# An antibody Fv against PqqD, mutation by mutation

The surface this antibody Fv covers on PqqD, a pyrroloquinoline quinone biosynthesis protein, spans exposed strands, their acidic loops and an adjoining helical face.

Target sequence: MKSKVNFDAAYIPSEDLVCREIEGELIIVPLVAGMGDIEDELFTLNETGRAVWAKLDGKKSLKAVTEELSAEYEAPPDEIKRDVIGLAEELLKRKMIVEASKK

Starting design: VH: QVQLVQSGAEVKKPGASVKVSCKASGYTFTDYYINWMRQAPGQGLEWMGWINPYNGDTTYADKFQGRVTFTLDTSISTAYMELSRLRSDDTAVYYCARRFGVPGFESVNILIWGQGTLVTVSS VL: DVVMTQSPLSLPVTLGQPASISCRSSQSYTGSGGIYLLHWYLQKPGQSPQLLIYLASILKSGVPDRFSGSGSGTDFTLKISRVEAEDVGVYYCMQLRKLRYTFGQGTKLEIK

Predicted starting complex, target first:
Amino acid sequence: MKSKVNFDAAYIPSEDLVCREIEGELIIVPLVAGMGDIEDELFTLNETGRAVWAKLDGKKSLKAVTEELSAEYEAPPDEIKRDVIGLAEELLKRKMIVEASKK
Amino acid sequence: QVQLVQSGAEVKKPGASVKVSCKASGYTFTDYYINWMRQAPGQGLEWMGWINPYNGDTTYADKFQGRVTFTLDTSISTAYMELSRLRSDDTAVYYCARRFGVPGFESVNILIWGQGTLVTVSS
Amino acid sequence: DVVMTQSPLSLPVTLGQPASISCRSSQSYTGSGGIYLLHWYLQKPGQSPQLLIYLASILKSGVPDRFSGSGSGTDFTLKISRVEAEDVGVYYCMQLRKLRYTFGQGTKLEIK
Repeated sequence: MKSKVNFDAAYIPSEDLVCREIEGELIIVPLVAGMGDIEDELFTLNETGRAVWAKLDGKKSLKAVTEELSAEYEAPPDEIKRDVIGLAEELLKRKMIVEASKK
Repeated sequence: QVQLVQSGAEVKKPGASVKVSCKASGYTFTDYYINWMRQAPGQGLEWMGWINPYNGDTTYADKFQGRVTFTLDTSISTAYMELSRLRSDDTAVYYCARRFGVPGFESVNILIWGQGTLVTVSS
Repeated sequence: DVVMTQSPLSLPVTLGQPASISCRSSQSYTGSGGIYLLHWYLQKPGQSPQLLIYLASILKSGVPDRFSGSGSGTDFTLKISRVEAEDVGVYYCMQLRKLRYTFGQGTKLEIK
């Protein structure tokens, strides 16, 4: 089953993980069972994934994240949008991000 | 199911070369680095380096630089490790391995290992 | 390259007694925030290495709680509070830095 994100919603990293930069890599450490594809898995993100992750603050929608990245990378918005949505869907499927509380 | 199946055991003389194969199945071969390790009898594991099957980039551990070469045949999803100028202390089980997970979002602590290939170097 | 040094290399232990294995890295982690990409593996005879402990101190699911890991910086320790016959094998520490894996020499644990 494919997890769908809401492009107009804001997302934030789950409180059930710890994230650290170690030796230039961003390491995601799940704190609870059921996160990720298998138990005791540690994760890293590539450069593109780290850029998206840094903007998931629970306040900016994925649309706003896409707009900021498009300005920073001087890339076509369509391409950036595809990458943002793709990564957000993989993270949501694994419970590593959650939709932020409505305000 | 993801599998890495290695070639069979080999016996070599000092000064020869050996080429170990690692055939991947159950996933898109070019999406994951292939790491090579070895373990000598009664000794610990040693990392030898990796190859990126997408573009052929390699990194070799300092100890093996100049003696080891990683190559690919992507048409059959196979990686190769060739070690030259063999010495008796190159006797070891050689392993290929890849990271678990999905491309760009991979596990750093869980590897999928091949079954190992014993290479014996004896005079 | 980083060098990992294990001690002891051979560890004969009486059943039911404690065991302790040391692993020392030639370089300290930078910017770790108390997280060390330092893992412990057990390779039982005739088997592939199995993960026991990750991030220096976290037990993999299904590993008995008689195993523990500790340490920081350059010095790390794996302890077994009471050795069982099934604990026989070669224990490795391993660290990952900038896509490079470094293993200790291994510690062969035997029942005497």

Structures and binding changes alike were predicted by computer, with nothing measured at the bench. Numbering runs sequentially along each chain, not by an antibody scheme. Each step was made on, and compared with, the best design so far, called the template.

## Step 1: heavy-chain S107R

Heavy-chain S107, in CDR-H3, lay against target E41 and hydrogen-bonded to the L42 backbone. Arginine was predicted to weaken binding, so the starting design remained the template. The variant could not be placed reliably, but arginine may be too bulky so near the target's backbone.

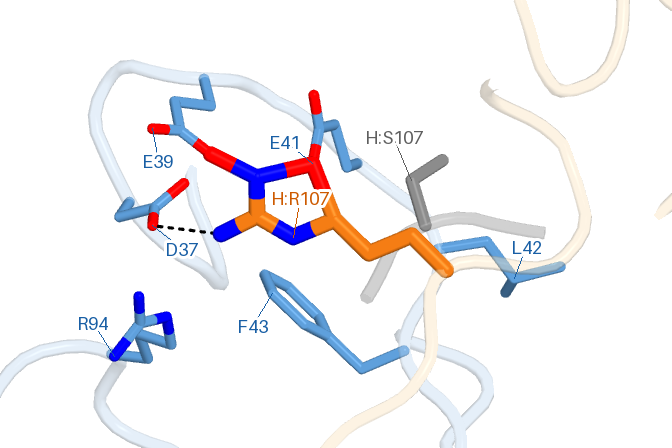
Heavy-chain S107R near target E41, L42 and F43, with the old side chain gray, the new one orange and target residues blue. Here and below, any dashes link polar atoms that lie close in one sampled model; the text follows the consensus of the predictions, so the two can differ.

## Step 2: heavy-chain E106Y, light-chain Y54L/K60S

Heavy-chain E106 paired backbone to backbone with target T44. Light-chain Y54, a framework residue, hydrogen-bonded to target D40 and touched L42, while light-chain K60 also met D40. Predicted affinity decreased. With the pose uncertain, no single mutation could be blamed.

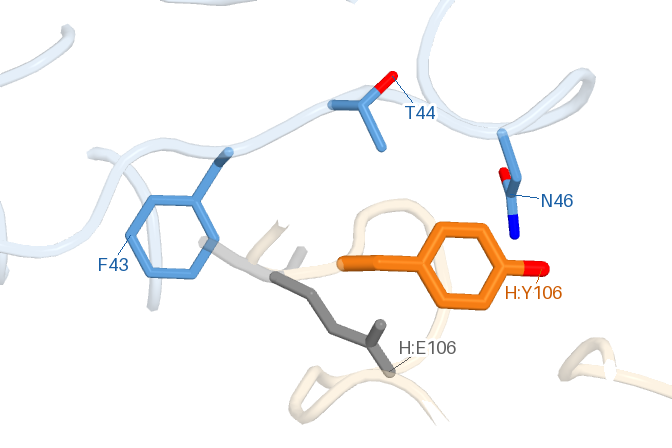
Heavy-chain E106Y beside target F43, T44 and N46.

## Step 3: heavy-chain F105T/V108L, light-chain S61N

Heavy-chain F105 nestled among target F43, L45, L91, R94 and M96, and heavy-chain V108 paired with the target's L42 backbone. Light-chain S61 hydrogen-bonded to target E39 and D40. The variant came out behind in the prediction, its contacts unresolved. Threonine may have underfilled a largely hydrophobic patch, though its effect was not isolated.

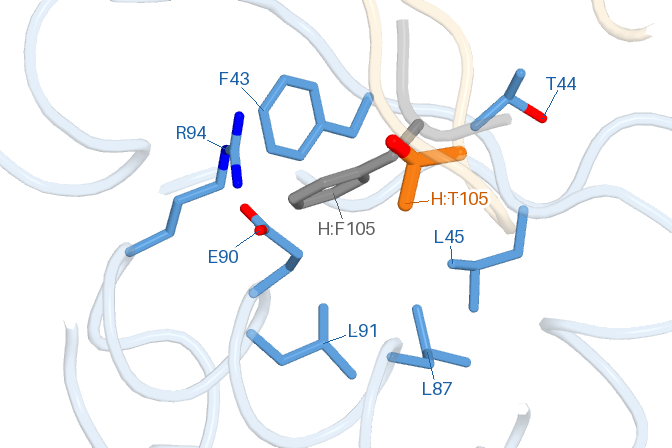
Heavy-chain F105T among target F43, L45, L87 and L91.

## Step 4: heavy-chain N52Y/N109G/I110K

Heavy-chain N52 had no consistent partner, N109 hydrogen-bonded to the target backbone at D40 and L42, and I110 touched target I38 and E41. Predicted affinity was lower, and no dependable pose emerged. Glycine cannot make asparagine's side-chain bonds, which is one possible cause.

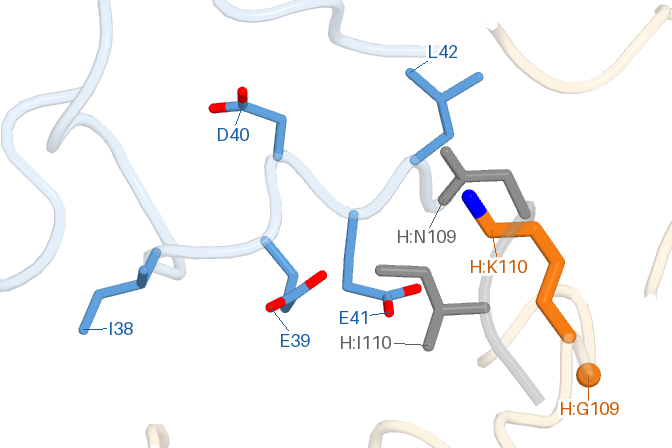
Heavy-chain N109G/I110K along target I38 through L42.

## Step 5: heavy-chain S107T, light-chain S32A/L55F

Heavy-chain S107 contacted target E41 and L42. Light-chain S32 grazed target R20 and I22, and light-chain L55 rested on target V29 and L42. Together the mutations were predicted to weaken binding. The geometry was too uncertain to show why.

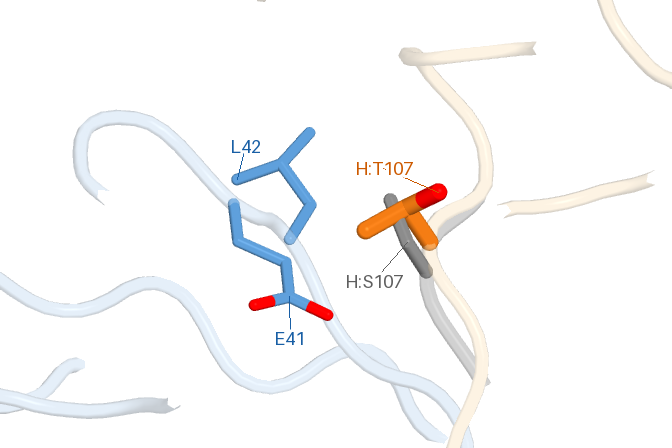
Heavy-chain S107T overlaid on the template's pose, by target E41 and L42.

## Step 6: light-chain L55P

Light-chain L55, in CDR-L2, made nonpolar contact with target V29 and L42. With proline, predicted affinity decreased and the placement was unclear. Proline probably offers less packing surface and could distort the loop.

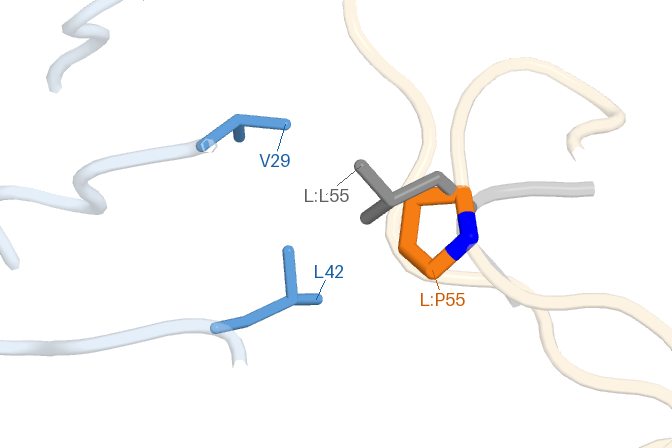
Light-chain L55P overlaid on the template's pose, by target V29 and L42.

## Step 7: heavy-chain F105Y, light-chain S28H/S61K

Heavy-chain F105 occupied the hydrophobic patch, light-chain S28 brushed target E23, and light-chain S61 bonded to target E39 and D40. This combination came out behind in the prediction, without a trustworthy pose. Burying tyrosine's hydroxyl may be costly, but either light-chain mutation could also have mattered.

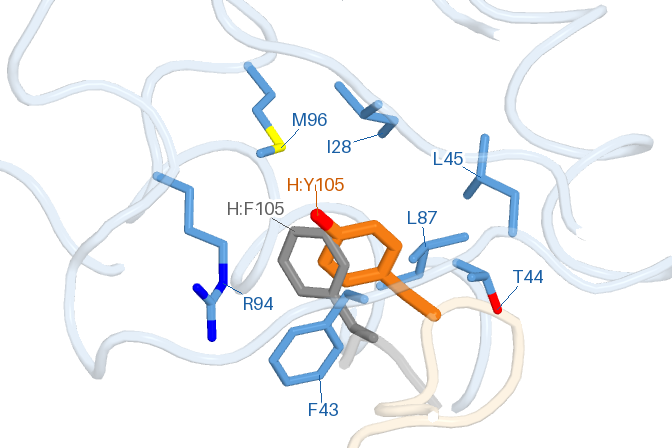
Heavy-chain F105Y among target F43, L45, R94 and M96.

## Step 8: heavy-chain F105E

Here heavy-chain F105, the neighbor of target F43, L45 and L91, changed alone. Glutamate was predicted to weaken binding greatly. Its contacts were unresolved, but a charge among nonpolar side chains would likely pay heavily for shedding its water.

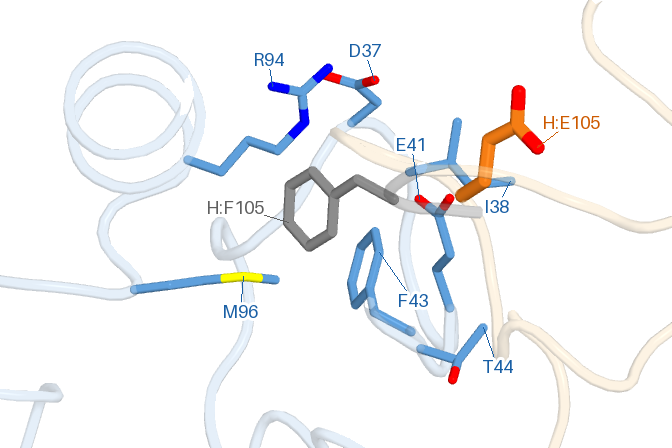
Heavy-chain F105E overlaid on the template's pose, near target E41, F43, R94 and M96.

## Step 9: heavy-chain F105D, light-chain K60R/S61A

Aspartate replaced heavy-chain F105 in the same patch. Light-chain K60 had touched target D40, and S61 had bonded to target E39 and D40. Predicted affinity was far lower, with no settled pose. The resemblance to step 8 suggests that the acid was a major cause, although it was not tested alone.

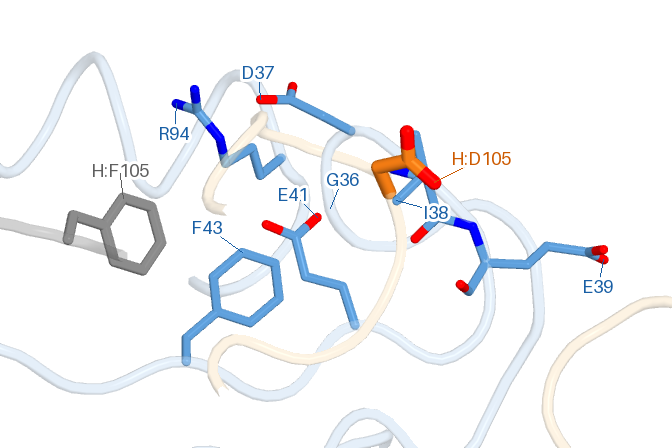
Heavy-chain F105D overlaid on the template's pose, near target E41, F43 and R94.

## Step 10: heavy-chain S107H

Histidine replaced heavy-chain S107, whose hydroxyl reached the backbone of target L42. The mutant came out behind in the prediction and could not be positioned with confidence. Like arginine, the ring may not fit where serine did.

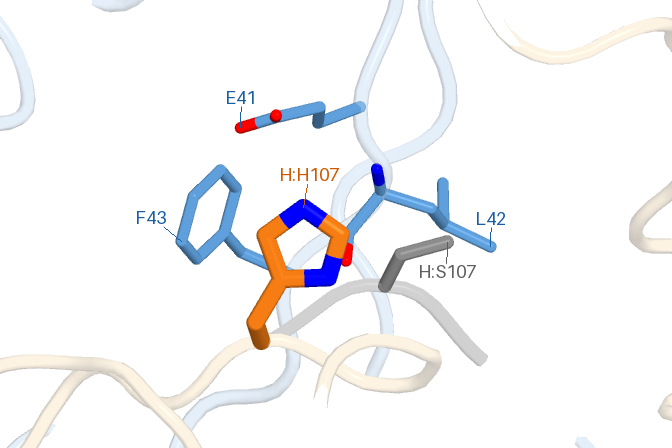
Heavy-chain S107H beside target E41, L42 and F43.

## Step 11: heavy-chain E106V

Heavy-chain E106 met target T44 through a main-chain hydrogen bond. Predicted affinity decreased with valine, and the pose was doubtful. Valine has the same backbone groups, so that contact does not explain the result.

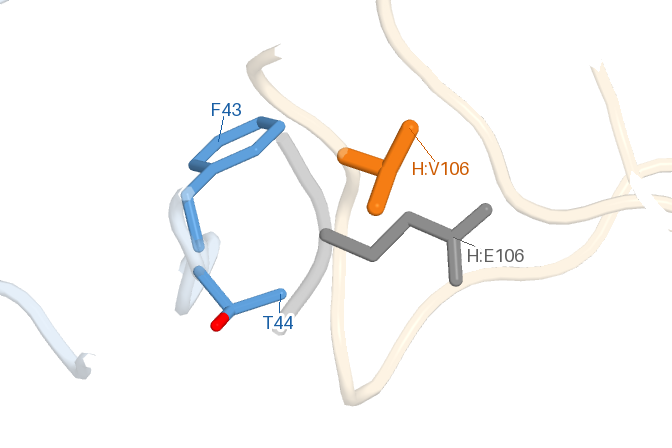
Heavy-chain E106V beside target F43 and T44.

## Step 12: heavy-chain G101L/S107N, light-chain G33S

Heavy-chain G101 skimmed target E41, light-chain G33 skimmed target R20, and heavy-chain S107 bonded to target L42. The set was predicted to weaken binding and gave no reliable contacts. Crowding at heavy-chain 107 or lost glycine flexibility may have contributed.

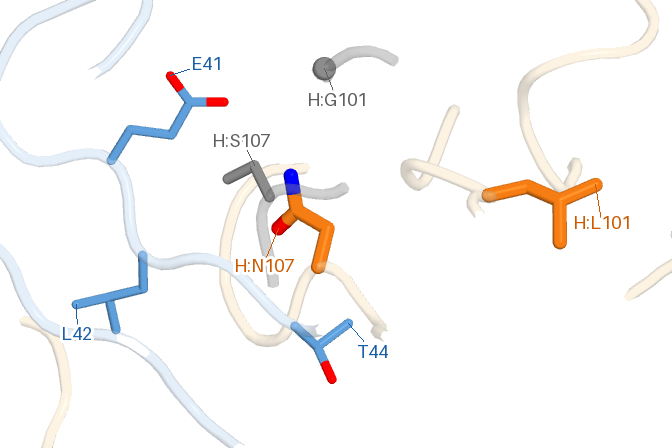
Heavy-chain G101L/S107N overlaid on the template's pose, by target E41, L42 and T44.

## Step 13: heavy-chain V108N, light-chain Y29Q

Besides its backbone bond, heavy-chain V108 leaned on target L42 and T44, while light-chain Y29 lay against target I22. Predicted affinity was lower, leaving the starting design as the template. The pose was indeterminate, but both amides plausibly sacrificed nonpolar contact.

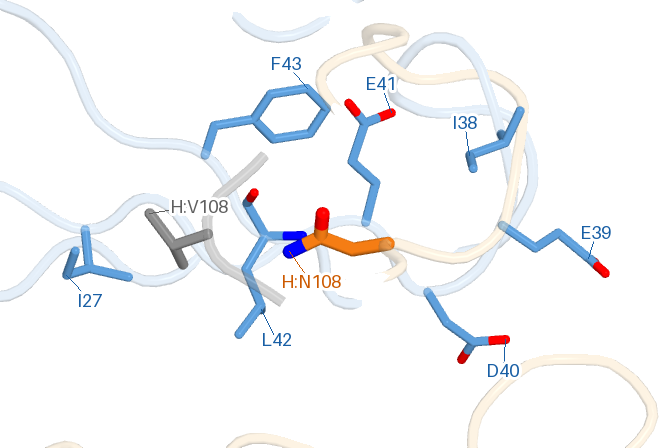
Heavy-chain V108N overlaid on the template's pose, near target I27, L42 and F43.

## Step 14: heavy-chain E106Y/I110K, light-chain L37F

Heavy-chain E106 paired with the backbone of target T44, and heavy-chain I110 touched target I38 and E41. Light-chain L37, in CDR-L1, sat against target I22 and I27. Predicted affinity increased sharply, and this variant became the template.

Heavy-chain Y106 kept the backbone bond, lay against target T44 and N46, and hydrogen-bonded to E25 and N46. Heavy-chain K110 and light-chain F37 kept their predecessors' partners. Elsewhere, heavy-chain Y54 bonded to target R82, heavy-chain F100 traded target E41 for F43, and heavy-chain D31 came near the like-charged target E90. Light-chain L55 lost target V29.

Tyrosine's added bonds and a more positive loop probably suited this acidic surface. Yet E106Y and I110K had each appeared in a losing combination, and L37F was never isolated, so the credit belongs to the set.

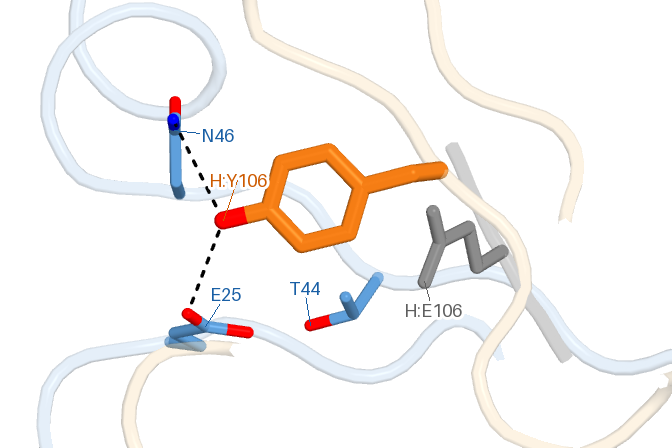
Heavy-chain E106Y with target E25, T44 and N46.

## Step 15: light-chain Y29F

In the new template, light-chain Y29 only grazed target E23. Removing its hydroxyl was predicted to strengthen binding, and the mutation was carried forward. Phenylalanine made the same marginal contact, while heavy-chain Y54 lost its bond to target R82. These contacts do not account for the gain.

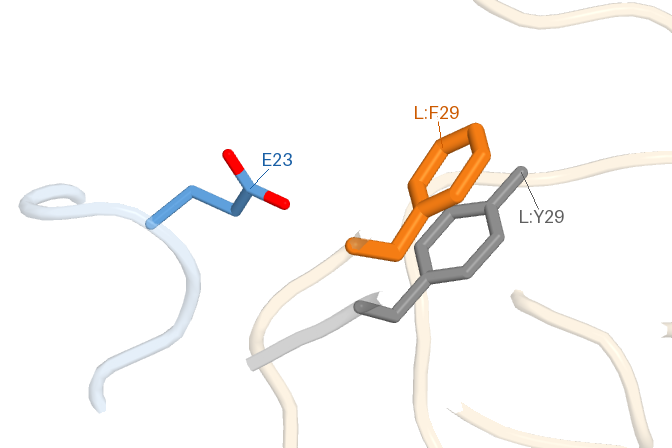
Light-chain Y29F near target E23.

## Step 16: heavy-chain D31N/F105M

Heavy-chain D31, in CDR-H1, lay near the acidic target E90. Heavy-chain F105 contacted target F43, L45, L87, E90, L91, R94 and M96. The pair came out ahead in the prediction and was kept.

Heavy-chain N31 hydrogen-bonded to target E90, and M105 stayed in the patch without reaching target R94 or M96. Heavy-chain Y54 gained bonds to target R82 and D83, while light-chain S61 lost one to target D40. The amide likely relieved charge repulsion, and flexible methionine preserved hydrophobic packing, but their contributions were not separated.

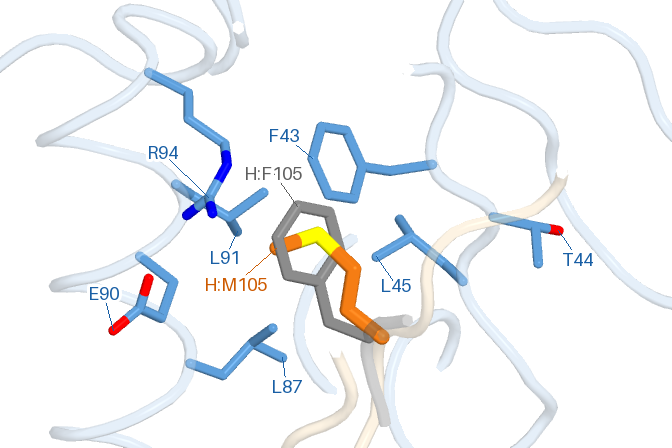
Heavy-chain F105M among target F43, L45, L87, E90 and L91.

## Heavy-chain D31N/F105M/E106Y/I110K with light-chain Y29F/L37F

The design from step 16 was the best overall, with far higher predicted affinity than the start.

Final design: VH: QVQLVQSGAEVKKPGASVKVSCKASGYTFTNYYINWMRQAPGQGLEWMGWINPYNGDTTYADKFQGRVTFTLDTSISTAYMELSRLRSDDTAVYYCARRFGVPGMYSVNKLIWGQGTLVTVSS VL: DVVMTQSPLSLPVTLGQPASISCRSSQSFTGSGGIYFLHWYLQKPGQSPQLLIYLASILKSGVPDRFSGSGSGTDFTLKISRVEAEDVGVYYCMQLRKLRYTFGQGTKLEIK

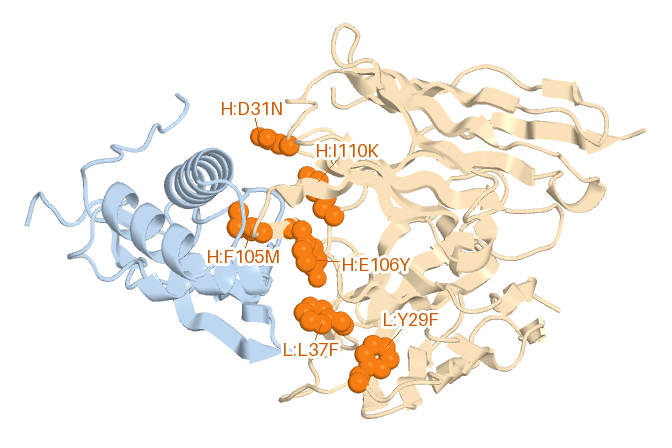
The final complex, with the target pale blue, the binder pale orange and side chains that differ from the start as orange spheres.

## What the predictions favored against PqqD

The predictions favored a CDR-H3 running along the target's strand, with heavy-chain G104, Y106 and V108 bonding backbone to backbone with target N46, T44 and L42. The best design had a hydrophobic side chain at heavy-chain 105, a hydrogen-bonding aromatic at 106, a small serine at 107, valine at 108 and a backbone-binding asparagine at 109.

Around this core, the favored design met acids with hydrogen-bond donors or positive charges. Heavy-chain N31, Y54 and K110 engaged target E90, D83 and E39, respectively, and light-chain R97 formed a salt bridge with target E23. Light-chain F37 gave nonpolar cover to target I22 and I27, and phenylalanine was preferred to tyrosine at light-chain 29.

The predictions argued most strongly against an acid at heavy-chain 105. They also disfavored larger residues at heavy-chain 107, valine at heavy-chain 106 and proline at light-chain 55. Mutations that fell behind only in combination remain open questions.